Scientist: What surface does this 86-residue minibinder cover on its target, the stress-response A/B barrel domain-containing protein from a Gammaproteobacteria bacterium?

The target is MHNSINLYLRNIMKTLNKYIAILIIIGFVTPSGYAEEFVNEKPVYHVVLIWLKTYRNEMRVNKIINASKELKNIPGVLEVSTGKVLRSSRVIVDDTFDVSIIIKFASKEYLKDYLVHPIHIKIANEVIKPLANKITVYDTIIQE

The starting binder is MLEELLKMDVTELHRLALEIIKQEYDKGNAIALEYMKRVFDVLDNNTDLDEIREKLAKIAAEALEDIASGKKGKLGKGKKIKPEPF

Here is the predicted structure of the unmutated complex.
Amino acid sequence: MHNSINLYLRNIMKTLNKYIAILIIIGFVTPSGYAEEFVNEKPVYHVVLIWLKTYRNEMRVNKIINASKELKNIPGVLEVSTGKVLRSSRVIVDDTFDVSIIIKFASKEYLKDYLVHPIHIKIANEVIKPLANKITVYDTIIQE
Amino acid sequence: MLEELLKMDVTELHRLALEIIKQEYDKGNAIALEYMKRVFDVLDNNTDLDEIREKLAKIAAEALEDIASGKKGKLGKGKKIKPEPF
């Protein structure tokens, strides 16, 4: 009878020590590493190349460039860079497009939010799609 | 072949010309550089889209015909162009 009570108390103490050790591990990790773990997501480049319906039309290029400035207001957008094609005589350079939009996102999750964001949908449907013959997109996860 | 190419728009013709040139470049054929210079000069020297379209169509047609006849360019027999740096 005494041995049964002692075994019971010993098992409770083992269980309590297990939970104490878990709490210590959680508390020990959270103060110093908390921000780094939660911000350890990798940025993304979203590269959009646009072939206009009207080849090399400068007014249409400028319309897309100007409209794209609003994209920087979308959460998780770190940079928006737009450009006109740079012509090249180098064979490996594809200079057949007219306009580029390059967006840096804080993470791939922010890119997903961007794709359904009202600002992006408005610009895509009201400005870009009516002017574009073809659009190609390249998404890359930035490596250090 | 030229008649069908003349129905394409400038964007399509520019992309087609570069695809043809890129394929010959990847084979190491100097004719790729000759045609690339011609494409660049057409785009640099002309502003009329109808003229650009017609000239690109002619370049694409000539490139396809030269390739079909086995023409590889002036770089001497058996020699290949060296890849451009990235």

Colleague: It covers the target loop from Arg87 to Thr96 and a neighbouring patch around Trp51, Tyr55 and Lys134, using its second and third helices and its tail. All structures and outcomes here are computed predictions, with no experimental measurement behind them.

Scientist: Does p.Leu18Arg strengthen binding to the target?

Colleague: Yes, it is predicted to. In helix 2, binder Leu18 only rests against target Thr96. Arginine keeps that contact, hydrogen-bonds to the backbone of target Ser88, Arg90, Val91 and Val93, and forms a salt bridge with Asp95. Its long, positive side chain seems suited to a loop offering backbone oxygens and acidic groups. This candidate becomes the parent for the next mutation.

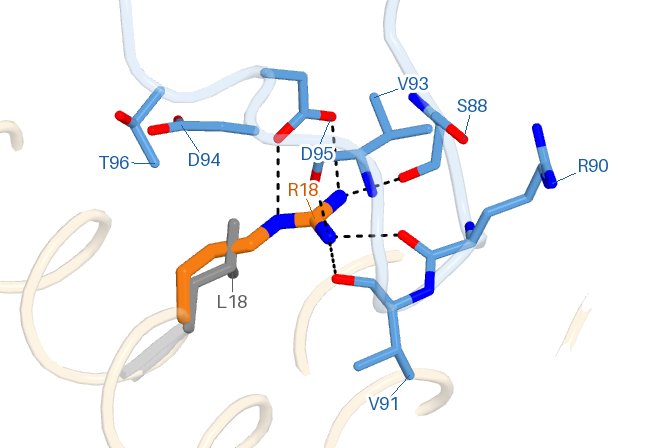
Binder p.Leu18Arg, with the old side chain gray, the new one orange, and target residues including Ser88, Arg90, Val91, Val93 and Asp95 blue. In every panel, a dashed line is a polar contact in that particular model; the discussion ignores those that don't recur across predictions.

Scientist: Assess whether p.Phe40Tyr + p.Phe86Val damages binding.

Colleague: It doesn't; predicted binding improves, and both mutations carry forward. In helix 3, Tyr40 retains phenylalanine's packing against target Ser88 and Ser89, reaches Arg87, and adds hydrogen bonds to Asp95 and the Ser88 backbone. Binder position 86 only grazes the target before and after. The new hydroxyl is a plausible explanation, but this pair cannot separate the two effects.

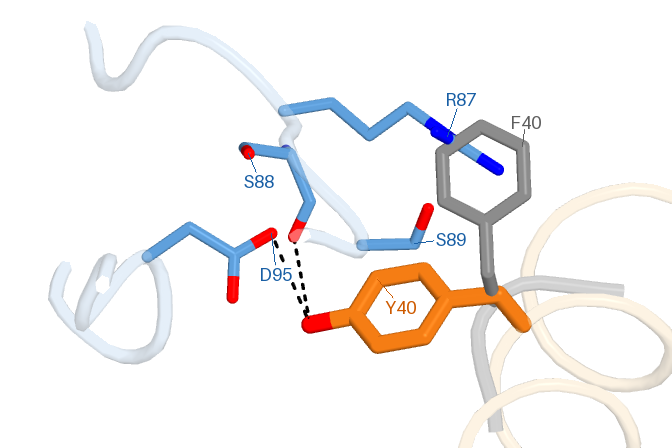
Binder p.Phe40Tyr beside target Arg87, Ser88, Ser89 and Asp95.

Scientist: Would the binder bind better or worse after p.Thr11Gln?

Colleague: Worse, according to the prediction, so Thr11 stays. This helix 2 threonine touches target Trp51 and hydrogen-bonds to the Leu52 backbone. Glutamine does both and also reaches target Tyr55 and Asn133, while binder Arg15 loses its packing against target Lys134. The contacts don't clearly explain the decline.

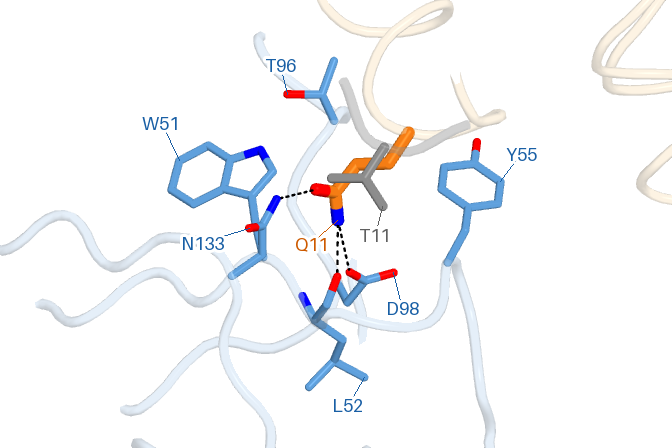
Binder p.Thr11Gln with target residues including Trp51, Leu52, Tyr55 and Asn133.

Scientist: Could p.Met36Asn weaken the interaction?

Colleague: Unlikely; it is expected to strengthen it. Met36 in helix 3 lies against target Ser89 and Val91. Asparagine keeps the Val91 contact and hydrogen-bonds to the Ser89 backbone, suggesting that this spot rewards a polar partner. Meanwhile, binder Arg18 trades several backbone bonds for a salt bridge with target Asp94. This candidate is the new parent.

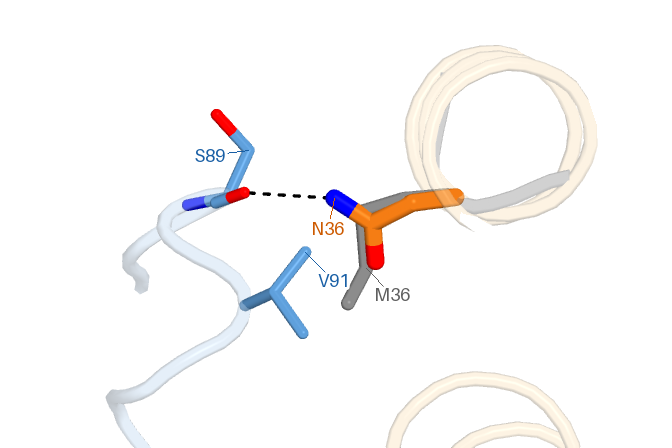
Binder p.Met36Asn near target Ser89 and Val91, with the old binder laid onto the new pose.

Scientist: Does p.Ile20Gln leave affinity intact?

Colleague: No, predicted affinity drops, and the parent keeps Ile20. Neither residue at this helix 2 position holds a lasting contact with the target, although binder Leu43 loses its contact with target Tyr55. The effect may be indirect, with a polar side chain disturbing the binder's own packing.

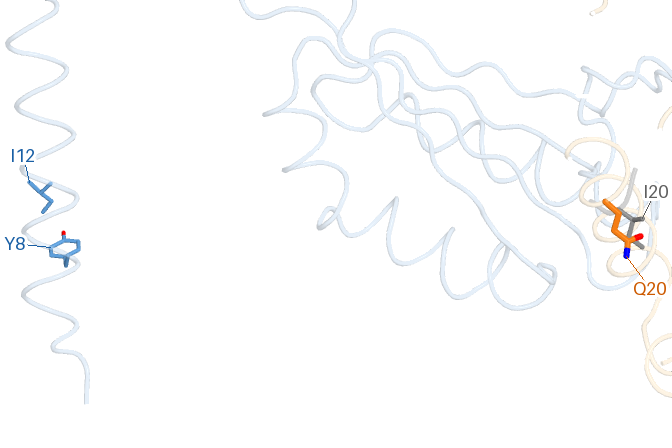
Binder p.Ile20Gln with target Tyr8 and Ile12.

Scientist: Does p.Asp44Tyr strengthen binding?

Colleague: No, modelled binding gets weaker. Asp44 in helix 3 forms a salt bridge with target Arg87, whereas the uncharged tyrosine finds no stable partner. Binder Tyr40 also loses its hydrogen bonds to target Ser88 and Asp95. The charge pair may help hold this edge of the interface together, and Asp44 stays.

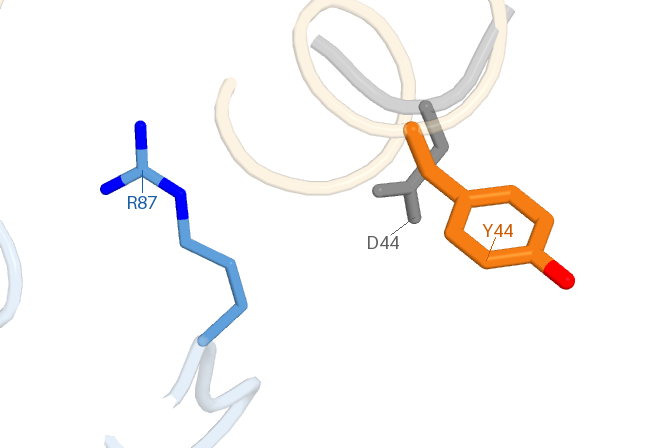
Binder p.Asp44Tyr beside target Arg87.

Scientist: Assess whether p.Asp9Leu + p.Lys22Leu damages binding.

Colleague: It does; predicted binding suffers greatly. Binder Asp9, in a loop, brushes target Lys53 and Asn133, while Leu9 has no consistent contact. In helix 2, Lys22 skims target Val91, but Leu22 sits against target Trp51, with the binder in a different pose. Replacing charges with hydrophobic groups may favor another arrangement, though neither mutation can be blamed alone. Both are dropped.

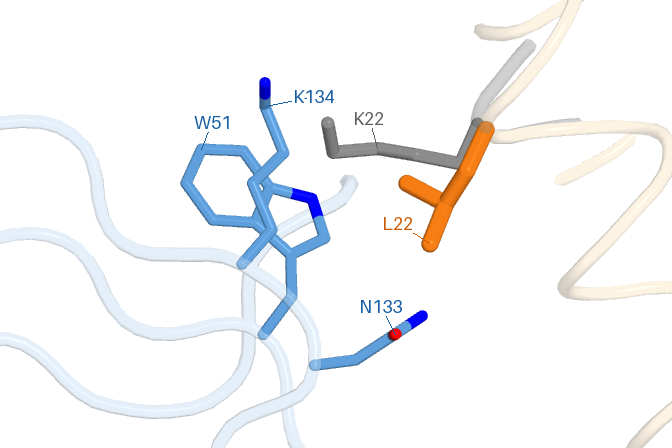
Binder p.Lys22Leu near target Trp51, Asn133 and Lys134, with the old binder laid onto the new pose.

Scientist: Would binding be better or worse after p.His14Phe?

Colleague: Far worse, the prediction says. His14 in helix 2 nestles against target Tyr55, Asp95 and Thr96 and hydrogen-bonds to Tyr55. Phenylalanine preserves the packing but has no ring nitrogen to make that bond. Binder Arg18 also shifts its salt bridge from target Asp94 to Asp95. A ring alone seems insufficient here, so the parent retains histidine.

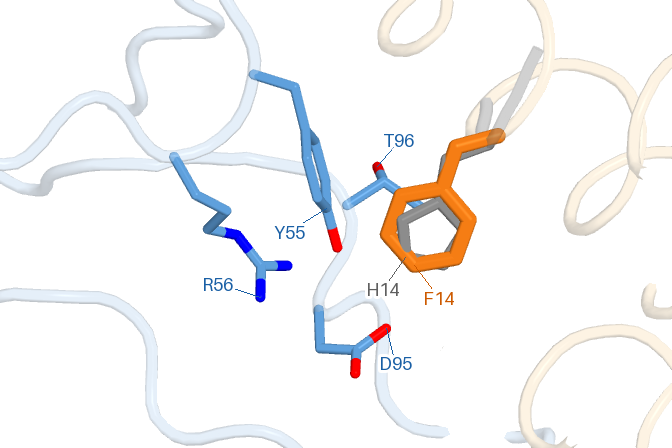
Binder p.His14Phe among target Tyr55, Arg56, Asp95 and Thr96.

Scientist: Could p.Tyr40Asn weaken the interaction?

Colleague: Yes, it is predicted to weaken it sharply. Asparagine hydrogen-bonds to target Arg87 and the Ser89 backbone, but gives up tyrosine's packing and bonds with Ser88 and Asp95. Binder Arg18 and Leu43 also lose their respective contacts with target Asp94 and Tyr55. Polarity apparently cannot replace the ring's bulk and reach. Tyr40 stays.

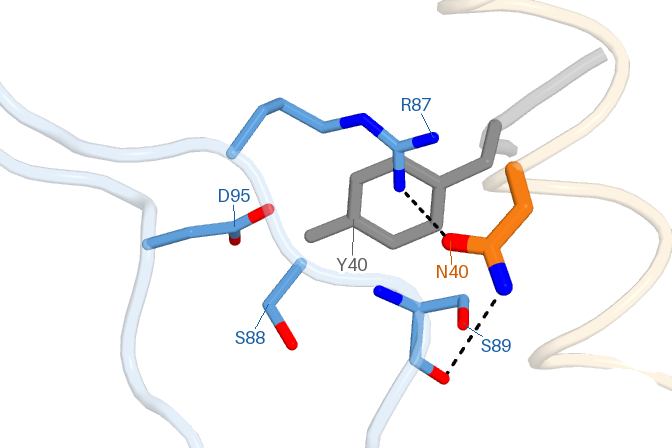
Binder p.Tyr40Asn beside target Arg87, Ser88, Ser89 and Asp95.

Scientist: Does p.Ile20Val leave affinity intact?

Colleague: Yes, computed affinity is about the same, and the parent is unchanged. Like isoleucine, valine makes no persistent target contact. Given the glutamine result, position 20 seems to prefer a hydrophobic side chain while tolerating a smaller one.

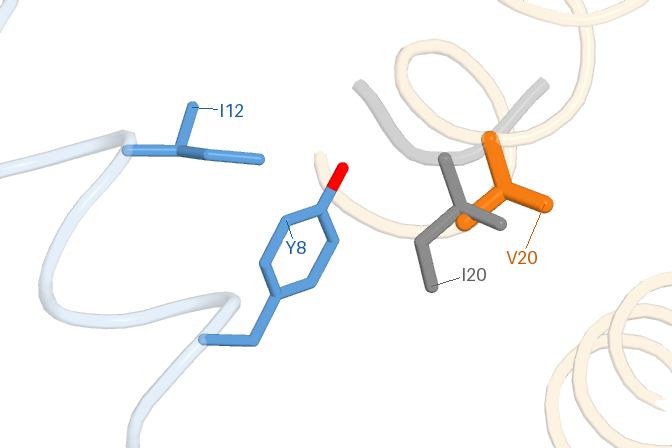
Binder p.Ile20Val with target Tyr8 and Ile12.

Scientist: Does p.Leu16Phe strengthen binding?

Colleague: No, predicted binding stays about the same. Neither side chain at this helix 2 position engages the target consistently, so the larger ring probably has nothing to add. The parent keeps Leu16.

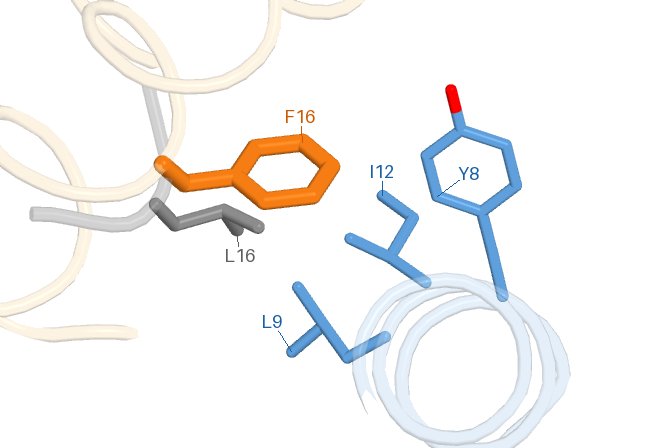
Binder p.Leu16Phe with target Tyr8, Leu9 and Ile12.

Scientist: Assess whether p.Tyr25Leu damages binding.

Colleague: It does; modelled binding suffers, so Tyr25 stays. Either residue at this helix 2 position leans on target Val91. With leucine, binder Glu84 gains hydrogen bonds to the backbone of target Val91 and Ile92, while binder Thr11 loses touch with target Asn133. The broad ring may cover Val91 better, but the contacts don't settle the cause.

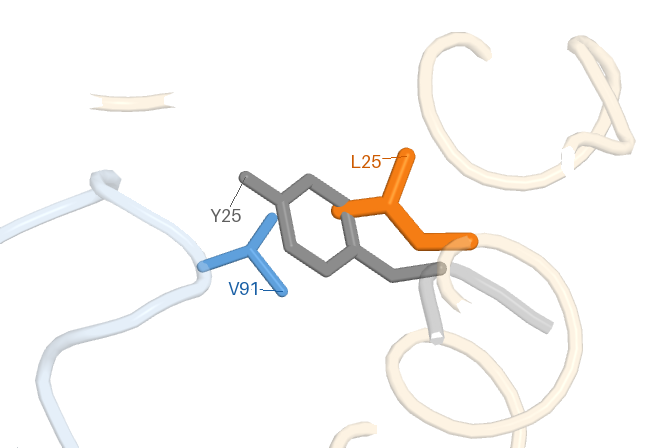
Binder p.Tyr25Leu beside target Val91.

Scientist: Would the binder do better or worse after p.Asp9Ala + p.Tyr40Gln?

Colleague: Much worse, by prediction, and neither mutation is kept. This candidate cannot be placed reliably on the target, so its contacts are unknown. Losing the bonds from binder Tyr40 to target Ser88 and Asp95 would fit the asparagine result, but the loop mutation at binder position 9 may contribute too.

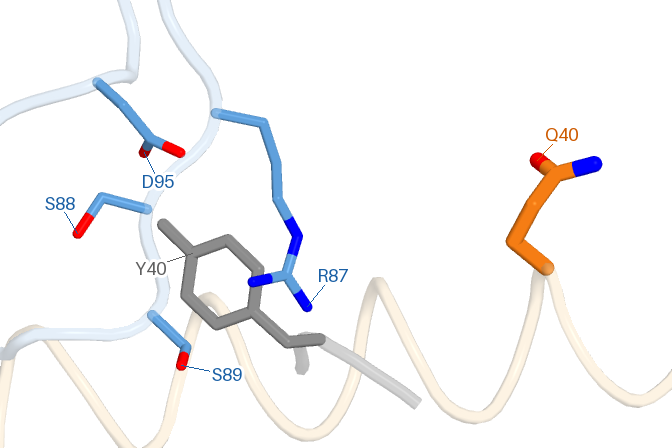
Binder p.Tyr40Gln near target Arg87, Ser88, Ser89 and Asp95, with the candidate laid onto the parent's pose.

Scientist: Could p.Asn36Val weaken the interaction?

Colleague: Yes, a large loss is expected. Valine touches target Ser89 and Val91, as methionine does, but its side chain cannot hydrogen-bond to the Ser89 backbone. Binder Thr11 also loses its bond to target Leu52, although binder Arg18 regains backbone bonds. Both nonpolar residues trail asparagine, which supports a role for its amide. Asn36 stays.

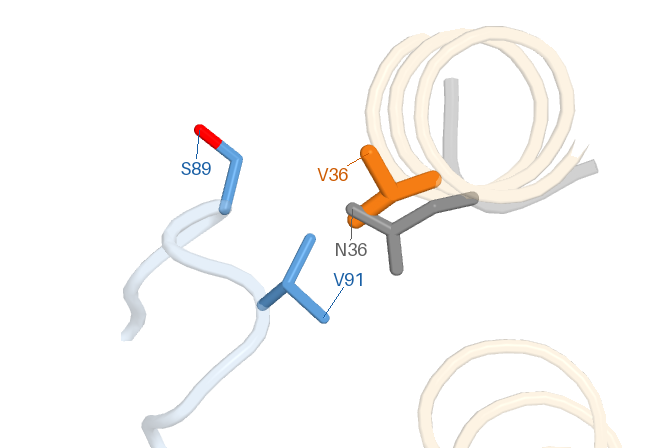
Binder p.Asn36Val beside target Ser89 and Val91.

Scientist: Does p.Asp9Asn + p.Arg15His leave affinity intact?

Colleague: Yes, predicted affinity is essentially intact. Binder Asn9 stays at the fringe, like aspartate. Arg15 in helix 2 lies against target Trp51, Thr96 and Lys134, close to that lysine's like charge. Histidine hydrogen-bonds to Lys134 but loses Trp51 and Thr96, and binder Arg18 loses its salt bridge to target Asp94. Gains and losses may cancel, and the parent stands.

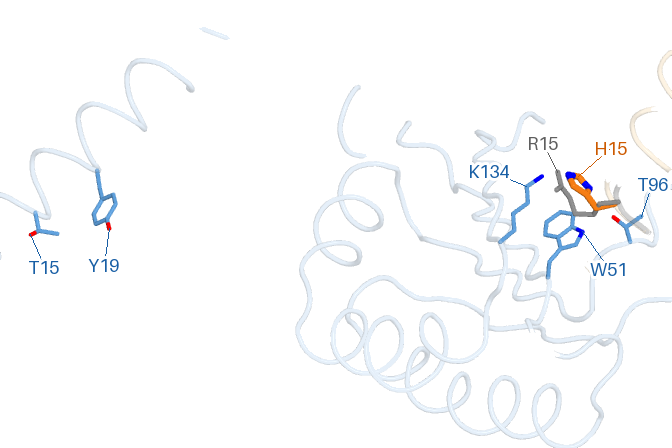
Binder p.Arg15His with target residues including Trp51, Thr96 and Lys134.

Scientist: Does p.Arg18Asn strengthen binding?

Colleague: No, computed binding gets weaker, so Arg18 stays. Asparagine touches only target Thr96, as leucine does, losing arginine's bond to the Val91 backbone and its salt bridge with Asp94. A short, neutral side chain probably cannot reach far enough into the loop or complement its charge.

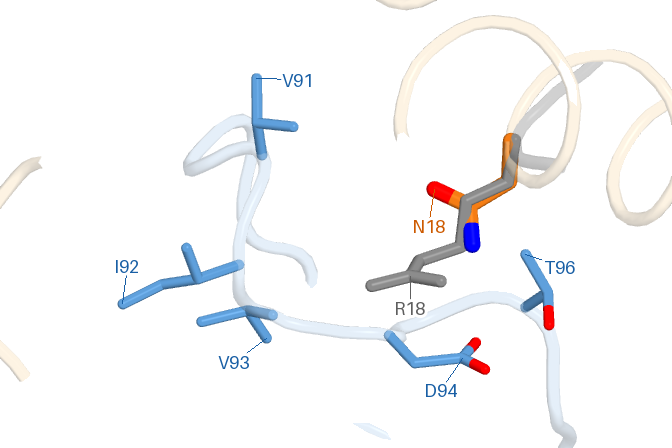
Binder p.Arg18Asn with target Val91, Ile92, Val93, Asp94 and Thr96.

Scientist: Which candidate ranks best overall?

Colleague: The one carrying p.Leu18Arg + p.Met36Asn + p.Phe40Tyr + p.Phe86Val. It is predicted to bind far better than the start, and its interface is modelled with confidence.

Its sequence is MLEELLKMDVTELHRLAREIIKQEYDKGNAIALEYNKRVYDVLDNNTDLDEIREKLAKIAAEALEDIASGKKGKLGKGKKIKPEPV

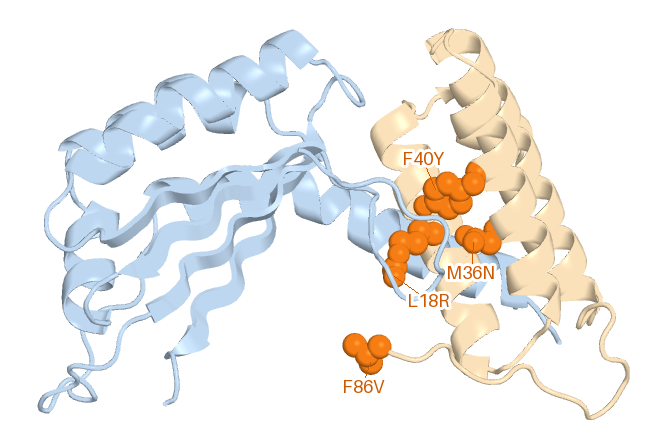
The whole final complex, with the target pale blue, the binder pale orange and side chains that differ from the start as orange spheres.

Scientist: What does this target want from a binder?

Colleague: The predictions favor polar side chains that fit the backbone and charges of the target's Arg87 to Thr96 loop. On the binder, that means a long, positive arginine at 18, a small amide at 36, a ring with a hydroxyl at 40, and an acid at 44 facing target Arg87. They also favor binder His14 for its hydrogen bond to target Tyr55, a compact Thr11 beside target Trp51, and an aromatic Tyr25 over target Val91.

Away from the interface, binder positions 16 and 20 tolerate the hydrophobic swaps tried, though glutamine at 20 is disfavored. The predictions argue against purely nonpolar residues at binder positions 14, 18 and 36, against shortening 18 or 40, and against placing leucines at 9 and 22 together.